Engineer: This site is all loops, with oily phenylalanine, leucine and methionine side chains scattered among polar groups. How does a small helical binder cover such a mixed surface? The target is a BspA family leucine-rich repeat surface protein from Campylobacter sp. 2018MI13, possibly just one domain of it.

Target sequence: MKKYKPTTKEELKKLVKNKTIYLGDIDTSLITDMSGLFKNSAREDFSGINEWNTSNVTDMSGMFSSCEYFNEALSFDTSKVTNMSHMFENCFDFNQPLNFNTS

Starting binder, 88 residues: QSFIRLASPEDEEKADAYLNQAKRNLDILKGMGVTESQLNQVRDSVVESLAERVRELNSKGYYTLAEIEAIVRKRLGGIYEEVLAAIQ

Structure prediction before any mutation:
Amino acid sequence: MKKYKPTTKEELKKLVKNKTIYLGDIDTSLITDMSGLFKNSAREDFSGINEWNTSNVTDMSGMFSSCEYFNEALSFDTSKVTNMSHMFENCFDFNQPLNFNTS
Amino acid sequence: QSFIRLASPEDEEKADAYLNQAKRNLDILKGMGVTESQLNQVRDSVVESLAERVRELNSKGYYTLAEIEAIVRKRLGGIYEEVLAAIQ
Repeated sequence: MKKYKPTTKEELKKLVKNKTIYLGDIDTSLITDMSGLFKNSAREDFSGINEWNTSNVTDMSGMFSSCEYFNEALSFDTSKVTNMSHMFENCFDFNQPLNFNTS
Repeated sequence: QSFIRLASPEDEEKADAYLNQAKRNLDILKGMGVTESQLNQVRDSVVESLAERVRELNSKGYYTLAEIEAIVRKRLGGIYEEVLAAIQ
């Protein structure tokens, strides 16, 4: 039994913003819209995400847009997804600038 | 062995890094069971984003945006075909 079962995108978004929550503890089976879910996320650990039930998801657009550290192989069920545009937009900005002077 | 000529080796190195990440963003689809239509949606958005990032490095104006798009689309053709083969 998973610890969390969000019923809205807003609840899911709040959960994923909390970096101390293991993504595999989230039952996503009620979620149909995952658009922009990790947009601009600084999360470094995406382990557990492949335990997600995405069988009812219809929109994954921009889901990982501007995720600087995203590097997880995905095995989502995309059979109902009609929009995958910009799913990985700007994920290739590996501009890891330590600012020039960290003194 | 930069795929595109820019004003400095540093800019060319950044462009090469962007291309390599774009290839990974397509490669990730091999595990997702996407359709060809879904693959094309992701490929087109990756091409658009990569071309814009390279255009930002194109400070001397050696290429138009359309030329950059054609170049990057061609360089992503190999990984695109690999993903297409994996989903069929």

Analyst: The binder meets the site with two helices and the loop between them. All structures and outcomes here come from computation, not experiment.

Engineer: Tell me if changing binder Gln41 to Leu compromises binding.

Analyst: Yes, severely, in the prediction. Gln41, on helix 2, hydrogen-bonds to the backbone of target Met84. Leucine cannot make that bond, which may be why the mutant has no reliable placement.

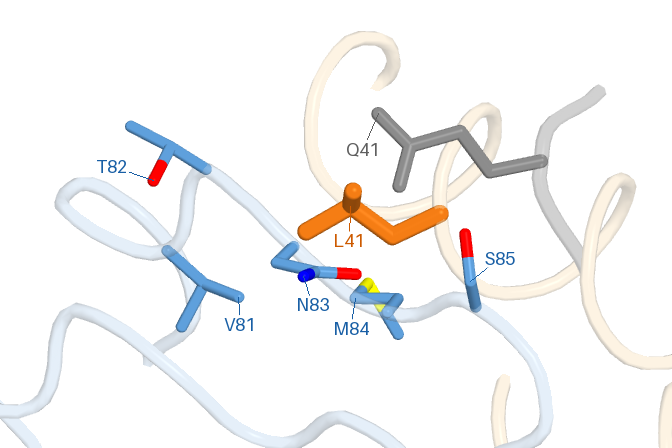
Gln41 to Leu overlaid on the earlier pose near target Val81 to Ser85, with the old side chain gray, the new one orange and target residues blue. These views use one predicted model apiece and draw its polar contacts as dashes; the discussion ignores those that don't recur across predictions.

Engineer: Could Met32 to Gln boost affinity?

Analyst: No, predicted binding falls sharply. From the binder's loop, Met32 rests against target Leu74, Phe76 and Met87. Glutamine has similar length, but its amide probably suits this oily patch poorly, and the docking becomes uncertain.

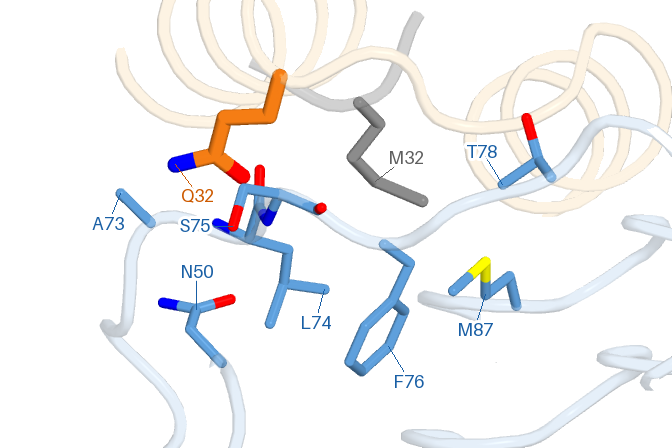
Met32 to Gln overlaid on the earlier pose, near target Leu74, Phe76 and Met87.

Engineer: Does Gly31 to Asn favour binding or disfavour it?

Analyst: Neither, the model suggests. Gly31, on helix 1, only grazes target Leu74 and Ser75. Asparagine also brushes Ala73 but makes no firm contact.

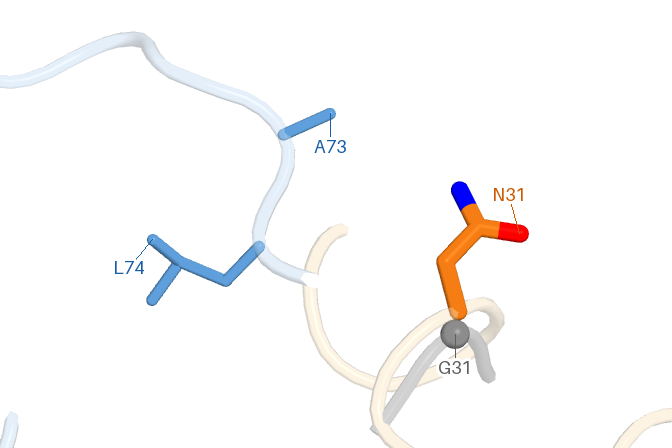
Gly31 to Asn beside target Ala73 and Leu74.

Engineer: Does Leu29 to Pro improve binding?

Analyst: No, it is predicted to be far worse, with no dependable pose. Leu29 has only slight contact with target Met84 and Phe88, so it may mainly support the binder's own shape. Proline could also distort helix 1, since it lacks a backbone amide hydrogen.

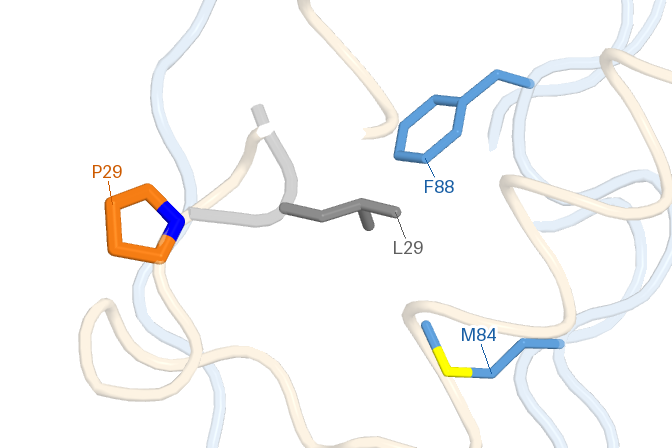
Leu29 to Pro overlaid on the earlier pose, near target Met84 and Phe88.

Engineer: Is the interaction likely to be reinforced by Asn25 to Glu?

Analyst: No, it is expected to stay as it is. Both side chains sit against target Phe88 from helix 1. Gains and losses elsewhere may cancel: binder Ser49 gains a hydrogen bond to target Glu89, for instance, while binder Tyr18 loses target Phe92.

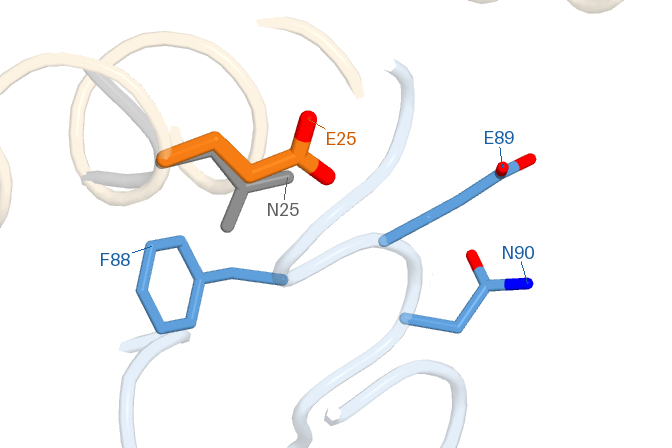
Asn25 to Glu, with the old binder overlaid on the new pose, near target Phe88, Glu89 and Asn90.

Engineer: Tell me if Gln38 to Val compromises binding.

Analyst: Yes, predicted binding is weaker and the pose uncertain. Gln38, on helix 2, hydrogen-bonds to target Thr78 and to the backbone of Thr78 and Val81, and leans on Met84. Valine gives up those bonds and may be too short to compensate by packing.

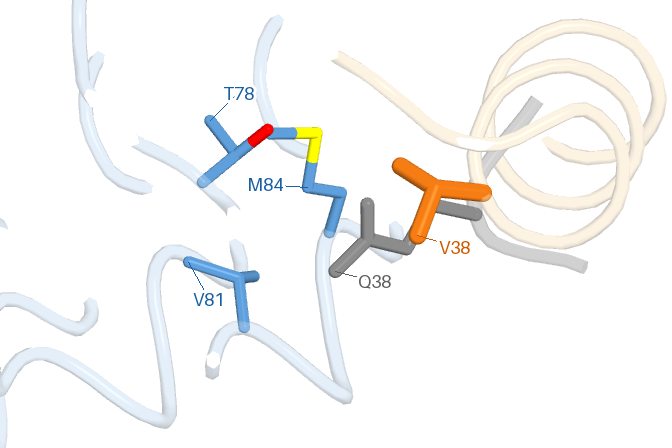
Gln38 to Val near target Thr78, Val81 and Met84.

Engineer: Could Gln41 to Tyr boost binding?

Analyst: No, the model shows a large drop and no settled pose. Tyrosine can hydrogen-bond, but its bulky ring probably cannot position the hydroxyl where glutamine meets the backbone of target Met84. As with leucine, the flexible amide seems hard to replace.

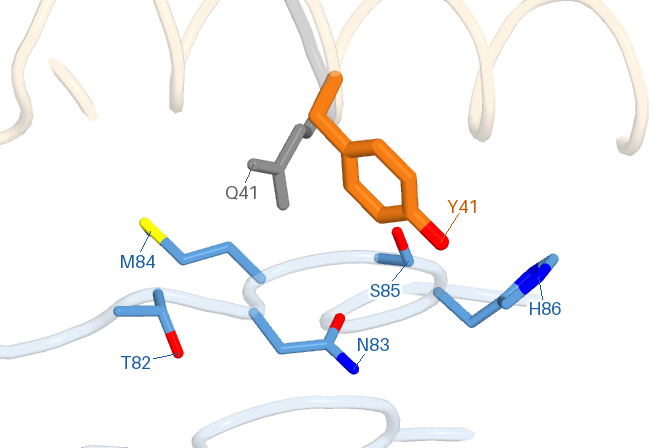
Gln41 to Tyr overlaid on the earlier pose, near target Thr82 to His86.

Engineer: Does Leu29 to Tyr favour binding or disfavour it?

Analyst: It disfavours predicted binding, and the placement becomes unreliable. Tyrosine is compatible with a helix, so its ring may instead crowd the space near target Met84 and Phe88.

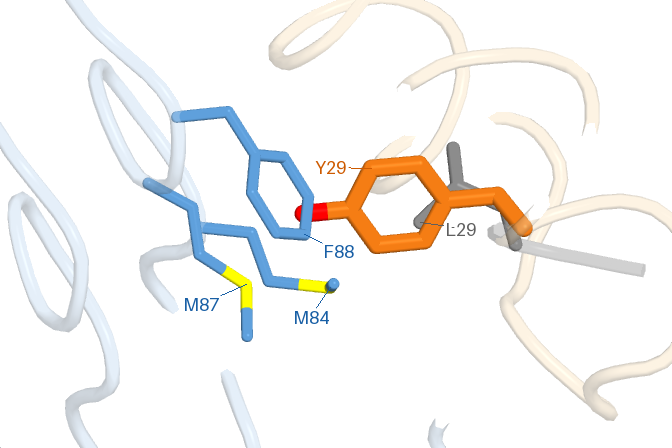
Leu29 to Tyr overlaid on the earlier pose, near target Met84, Met87 and Phe88.

Engineer: Does Glu48 to Val improve binding?

Analyst: No, it is roughly neutral in the prediction. Glu48, on helix 2, just skims target His86, and valine has no persistent target contact. Binder Arg24 picks up target Phe100, to no evident benefit.

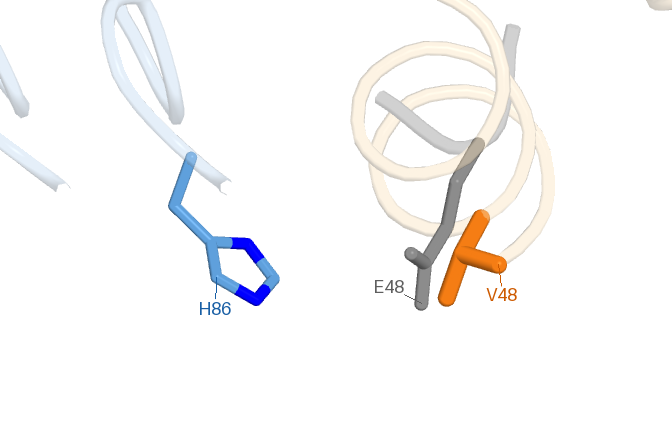
Glu48 to Val near target His86.

Engineer: Is the interaction likely to be reinforced by Leu29 to Phe?

Analyst: No, it is expected to be badly undermined, with no trustworthy pose. Phenylalanine lacks tyrosine's hydroxyl, so polarity is not the shared problem. Leucine's shape seems to matter, though its faint contacts with target Met84 and Phe88 don't explain why.

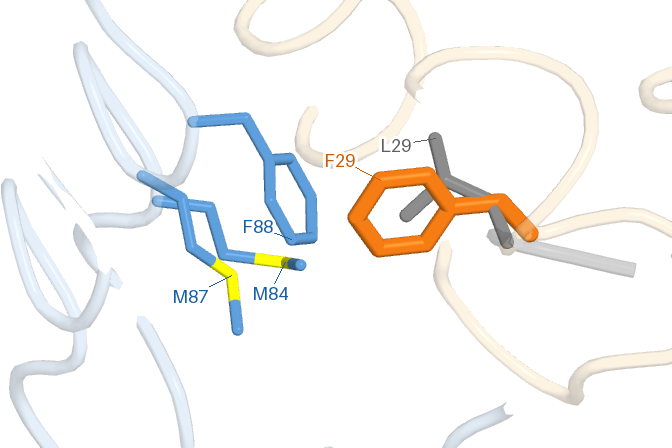
Leu29 to Phe overlaid on the earlier pose, near target Met84, Met87 and Phe88.

Engineer: Tell me if Gly33 to Lys compromises binding.

Analyst: It doesn't; it strengthens predicted binding, and this mutant replaces the starting design as the running best. Glycine and lysine both make only glancing contact with target Thr78 from the binder's loop, so the contacts leave the gain unexplained.

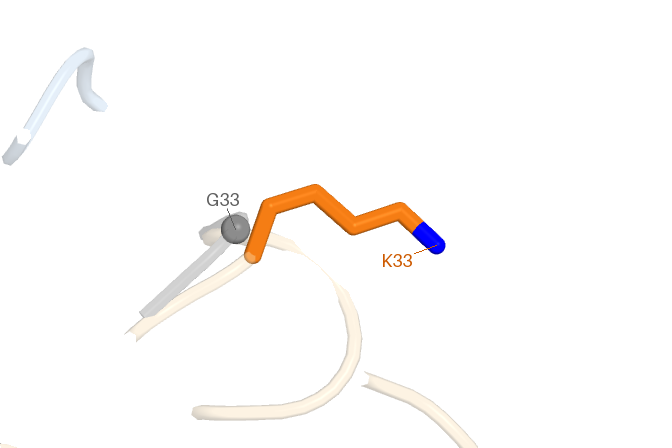
Gly33 to Lys, with no target residue close enough to be drawn.

Engineer: Could Gln38 to Leu boost binding?

Analyst: Yes, the model says so, and Leu38 joins Lys33 in the running best. Glutamine's hydrogen bonds go, but leucine nestles against target Val81, Thr82 and Met84. Binder Gln41 also gains hydrogen bonds to the side chain and backbone of target Ser85. Leucine reaches farther than valine, perhaps enough for packing to repay the lost bonds.

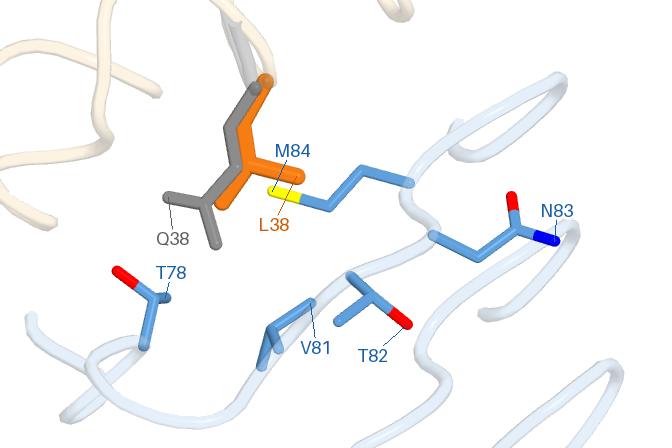
Gln38 to Leu near target Thr78 and Val81 to Met84.

Engineer: Does Arg24 to Met favour binding or disfavour it?

Analyst: Neither, as predicted here, so arginine stays. On helix 1 it has no lasting target contact, and methionine merely brushes target Asn71. An oily side chain probably gains little without a surface to cover.

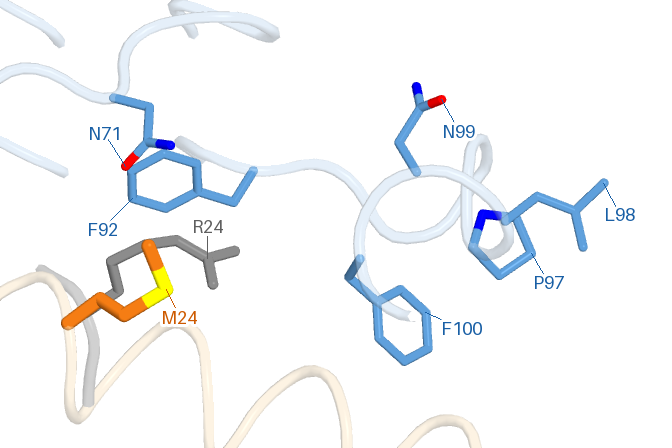
Arg24 to Met near target Asn71, Phe92 and Pro97 to Phe100.

Engineer: Does Val42 to Trp improve binding?

Analyst: No, computed binding is much worse, and the pose is in doubt. Val42, on helix 2, fits against target Met84 and Phe88. Tryptophan is also hydrophobic, but probably too large for that space.

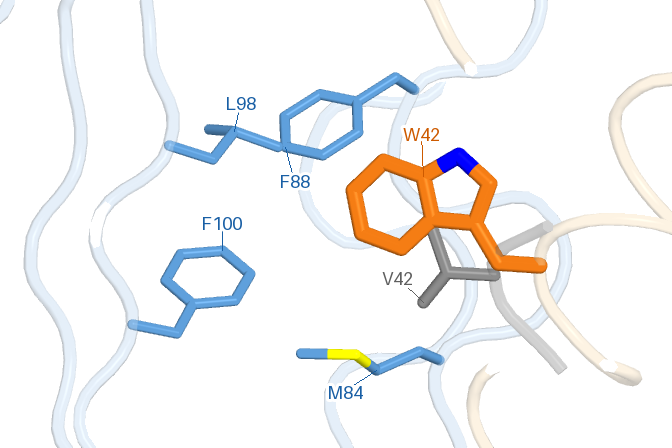
Val42 to Trp near target Met84, Phe88, Leu98 and Phe100.

Engineer: Is the interaction likely to be reinforced by Arg53 to Ala?

Analyst: No, it is predicted to be severely undermined, with no clear placement. In the running best, Arg53 on helix 2 lies against target Phe92; in the starting design it also forms a salt bridge with target Asp93. Alanine presumably leaves the ring uncovered, and offers no charge.

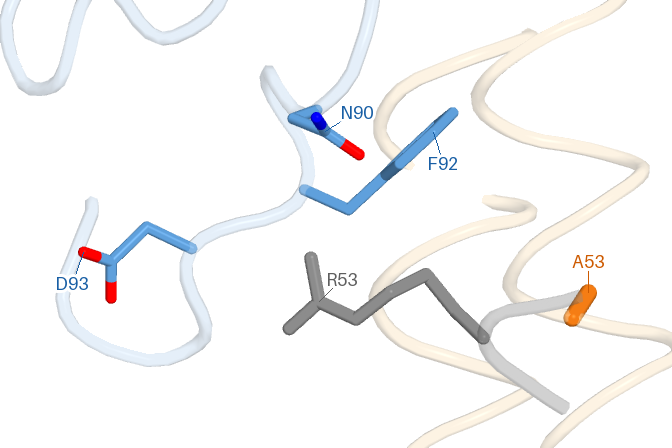
Arg53 to Ala overlaid on the earlier pose, near target Asn90, Phe92 and Asp93.

Engineer: Tell me if Met32 to Ser compromises binding.

Analyst: Yes, heavily, in the model, and the docking is unreliable. Met32 now touches target Leu74, Ser75, Phe76, Thr78 and Met84, and its backbone hydrogen-bonds to Thr78. Serine could keep a backbone bond but hardly that packing. Together with the glutamine mutant, this suggests a need for both length and hydrophobicity.

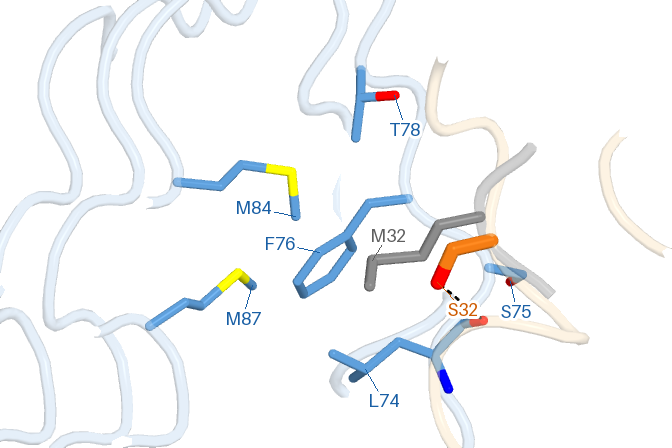
Met32 to Ser near target Leu74, Ser75, Phe76, Thr78, Met84 and Met87.

Engineer: Could Asn25 to Leu boost binding?

Analyst: Yes, a boost is predicted, and Leu25 is carried into the running best. Asparagine touches only target Phe88, while leucine adds Cys91 and Phe92. A nonpolar side chain plausibly covers this aromatic patch better than asparagine or glutamate.

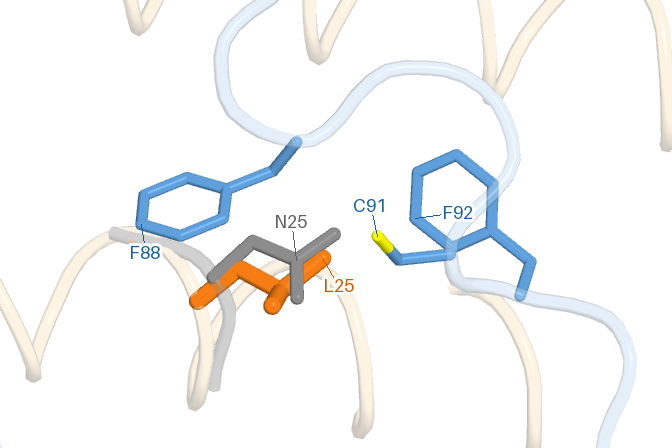
Asn25 to Leu beside target Phe88, Cys91 and Phe92.

Engineer: Does Val34 to Met favour binding or disfavour it?

Analyst: It strongly disfavours predicted binding. Both residues meet target Met84 from the binder's loop, but the neighbours shift. Binder Met32 loses its packing with target Thr78, Gln41 its bond to the Ser85 side chain, and Ser45 its packing with His86. Binder Ile28 and Leu29 gain contacts with target Ala73 and Phe88 respectively, apparently not enough. The longer side chain may nudge the interface out of place.

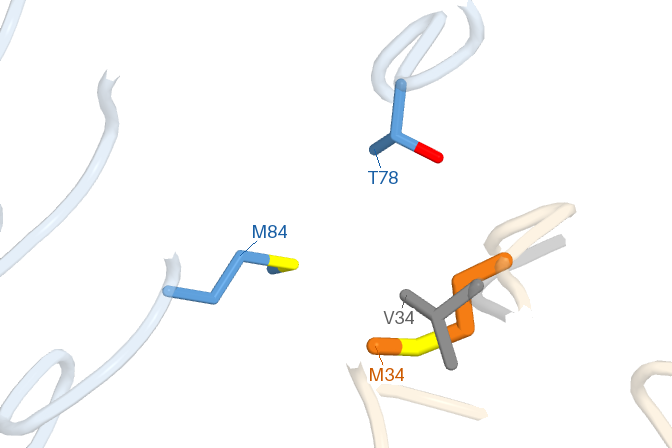
Val34 to Met near target Thr78 and Met84.

Engineer: Does changing Leu38 back to Gln improve binding?

Analyst: No, predicted binding worsens, so leucine stays. Glutamine recovers its hydrogen bonds to target Thr78 and Val81 but gives up packing along Val81 to Asn83. Binder Gln41 loses its bond to the target Ser85 side chain, and binder Met32 trades target Met84 for Met87. Restoring hydrogen bonds evidently need not pay when packing and a neighbour's bond are lost.

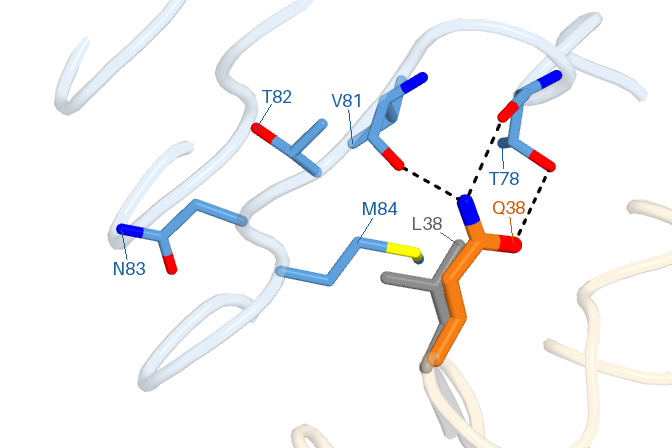
Leu38 to Gln near target Thr78 and Val81 to Met84.

Engineer: Which design is best overall?

Analyst: The one combining Gly33 to Lys, Gln38 to Leu and Asn25 to Leu. It is predicted to bind far better than the starting design, with a confidently modelled interface.

Final binder: QSFIRLASPEDEEKADAYLNQAKRLLDILKGMKVTESLLNQVRDSVVESLAERVRELNSKGYYTLAEIEAIVRKRLGGIYEEVLAAIQ

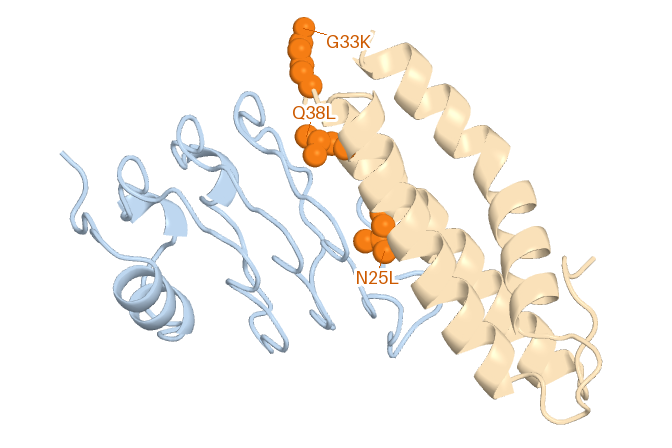
The final complex, with the target pale blue, the binder pale orange and the side chains that differ from the start as orange spheres.

Engineer: So what does this target want from a binder?

Analyst: The predictions favour well-fitted hydrophobic side chains around a polar anchor. Binder Met32 supplies a long, oily side chain for target Leu74 and Phe76. Leucine at binder position 25 covers target Phe88 and Phe92, and leucine at 38 lies along target Val81 to Met84. Compact valines at binder positions 34 and 42 suit target Met84. The anchor is binder Gln41, hydrogen-bonding to target Ser85 and the nearby backbone, while binder Arg53 reaches target Phe92 and Asp93.

They also favour binder Leu29 and Lys33, for reasons the contacts don't reveal, and show little preference among the residues tried at 24, 31 and 48. They argue against polar replacements at binder position 32, larger side chains at 34 and 42, proline or aromatic rings at 29, shortening 38 or 53, and giving up the amide at 41.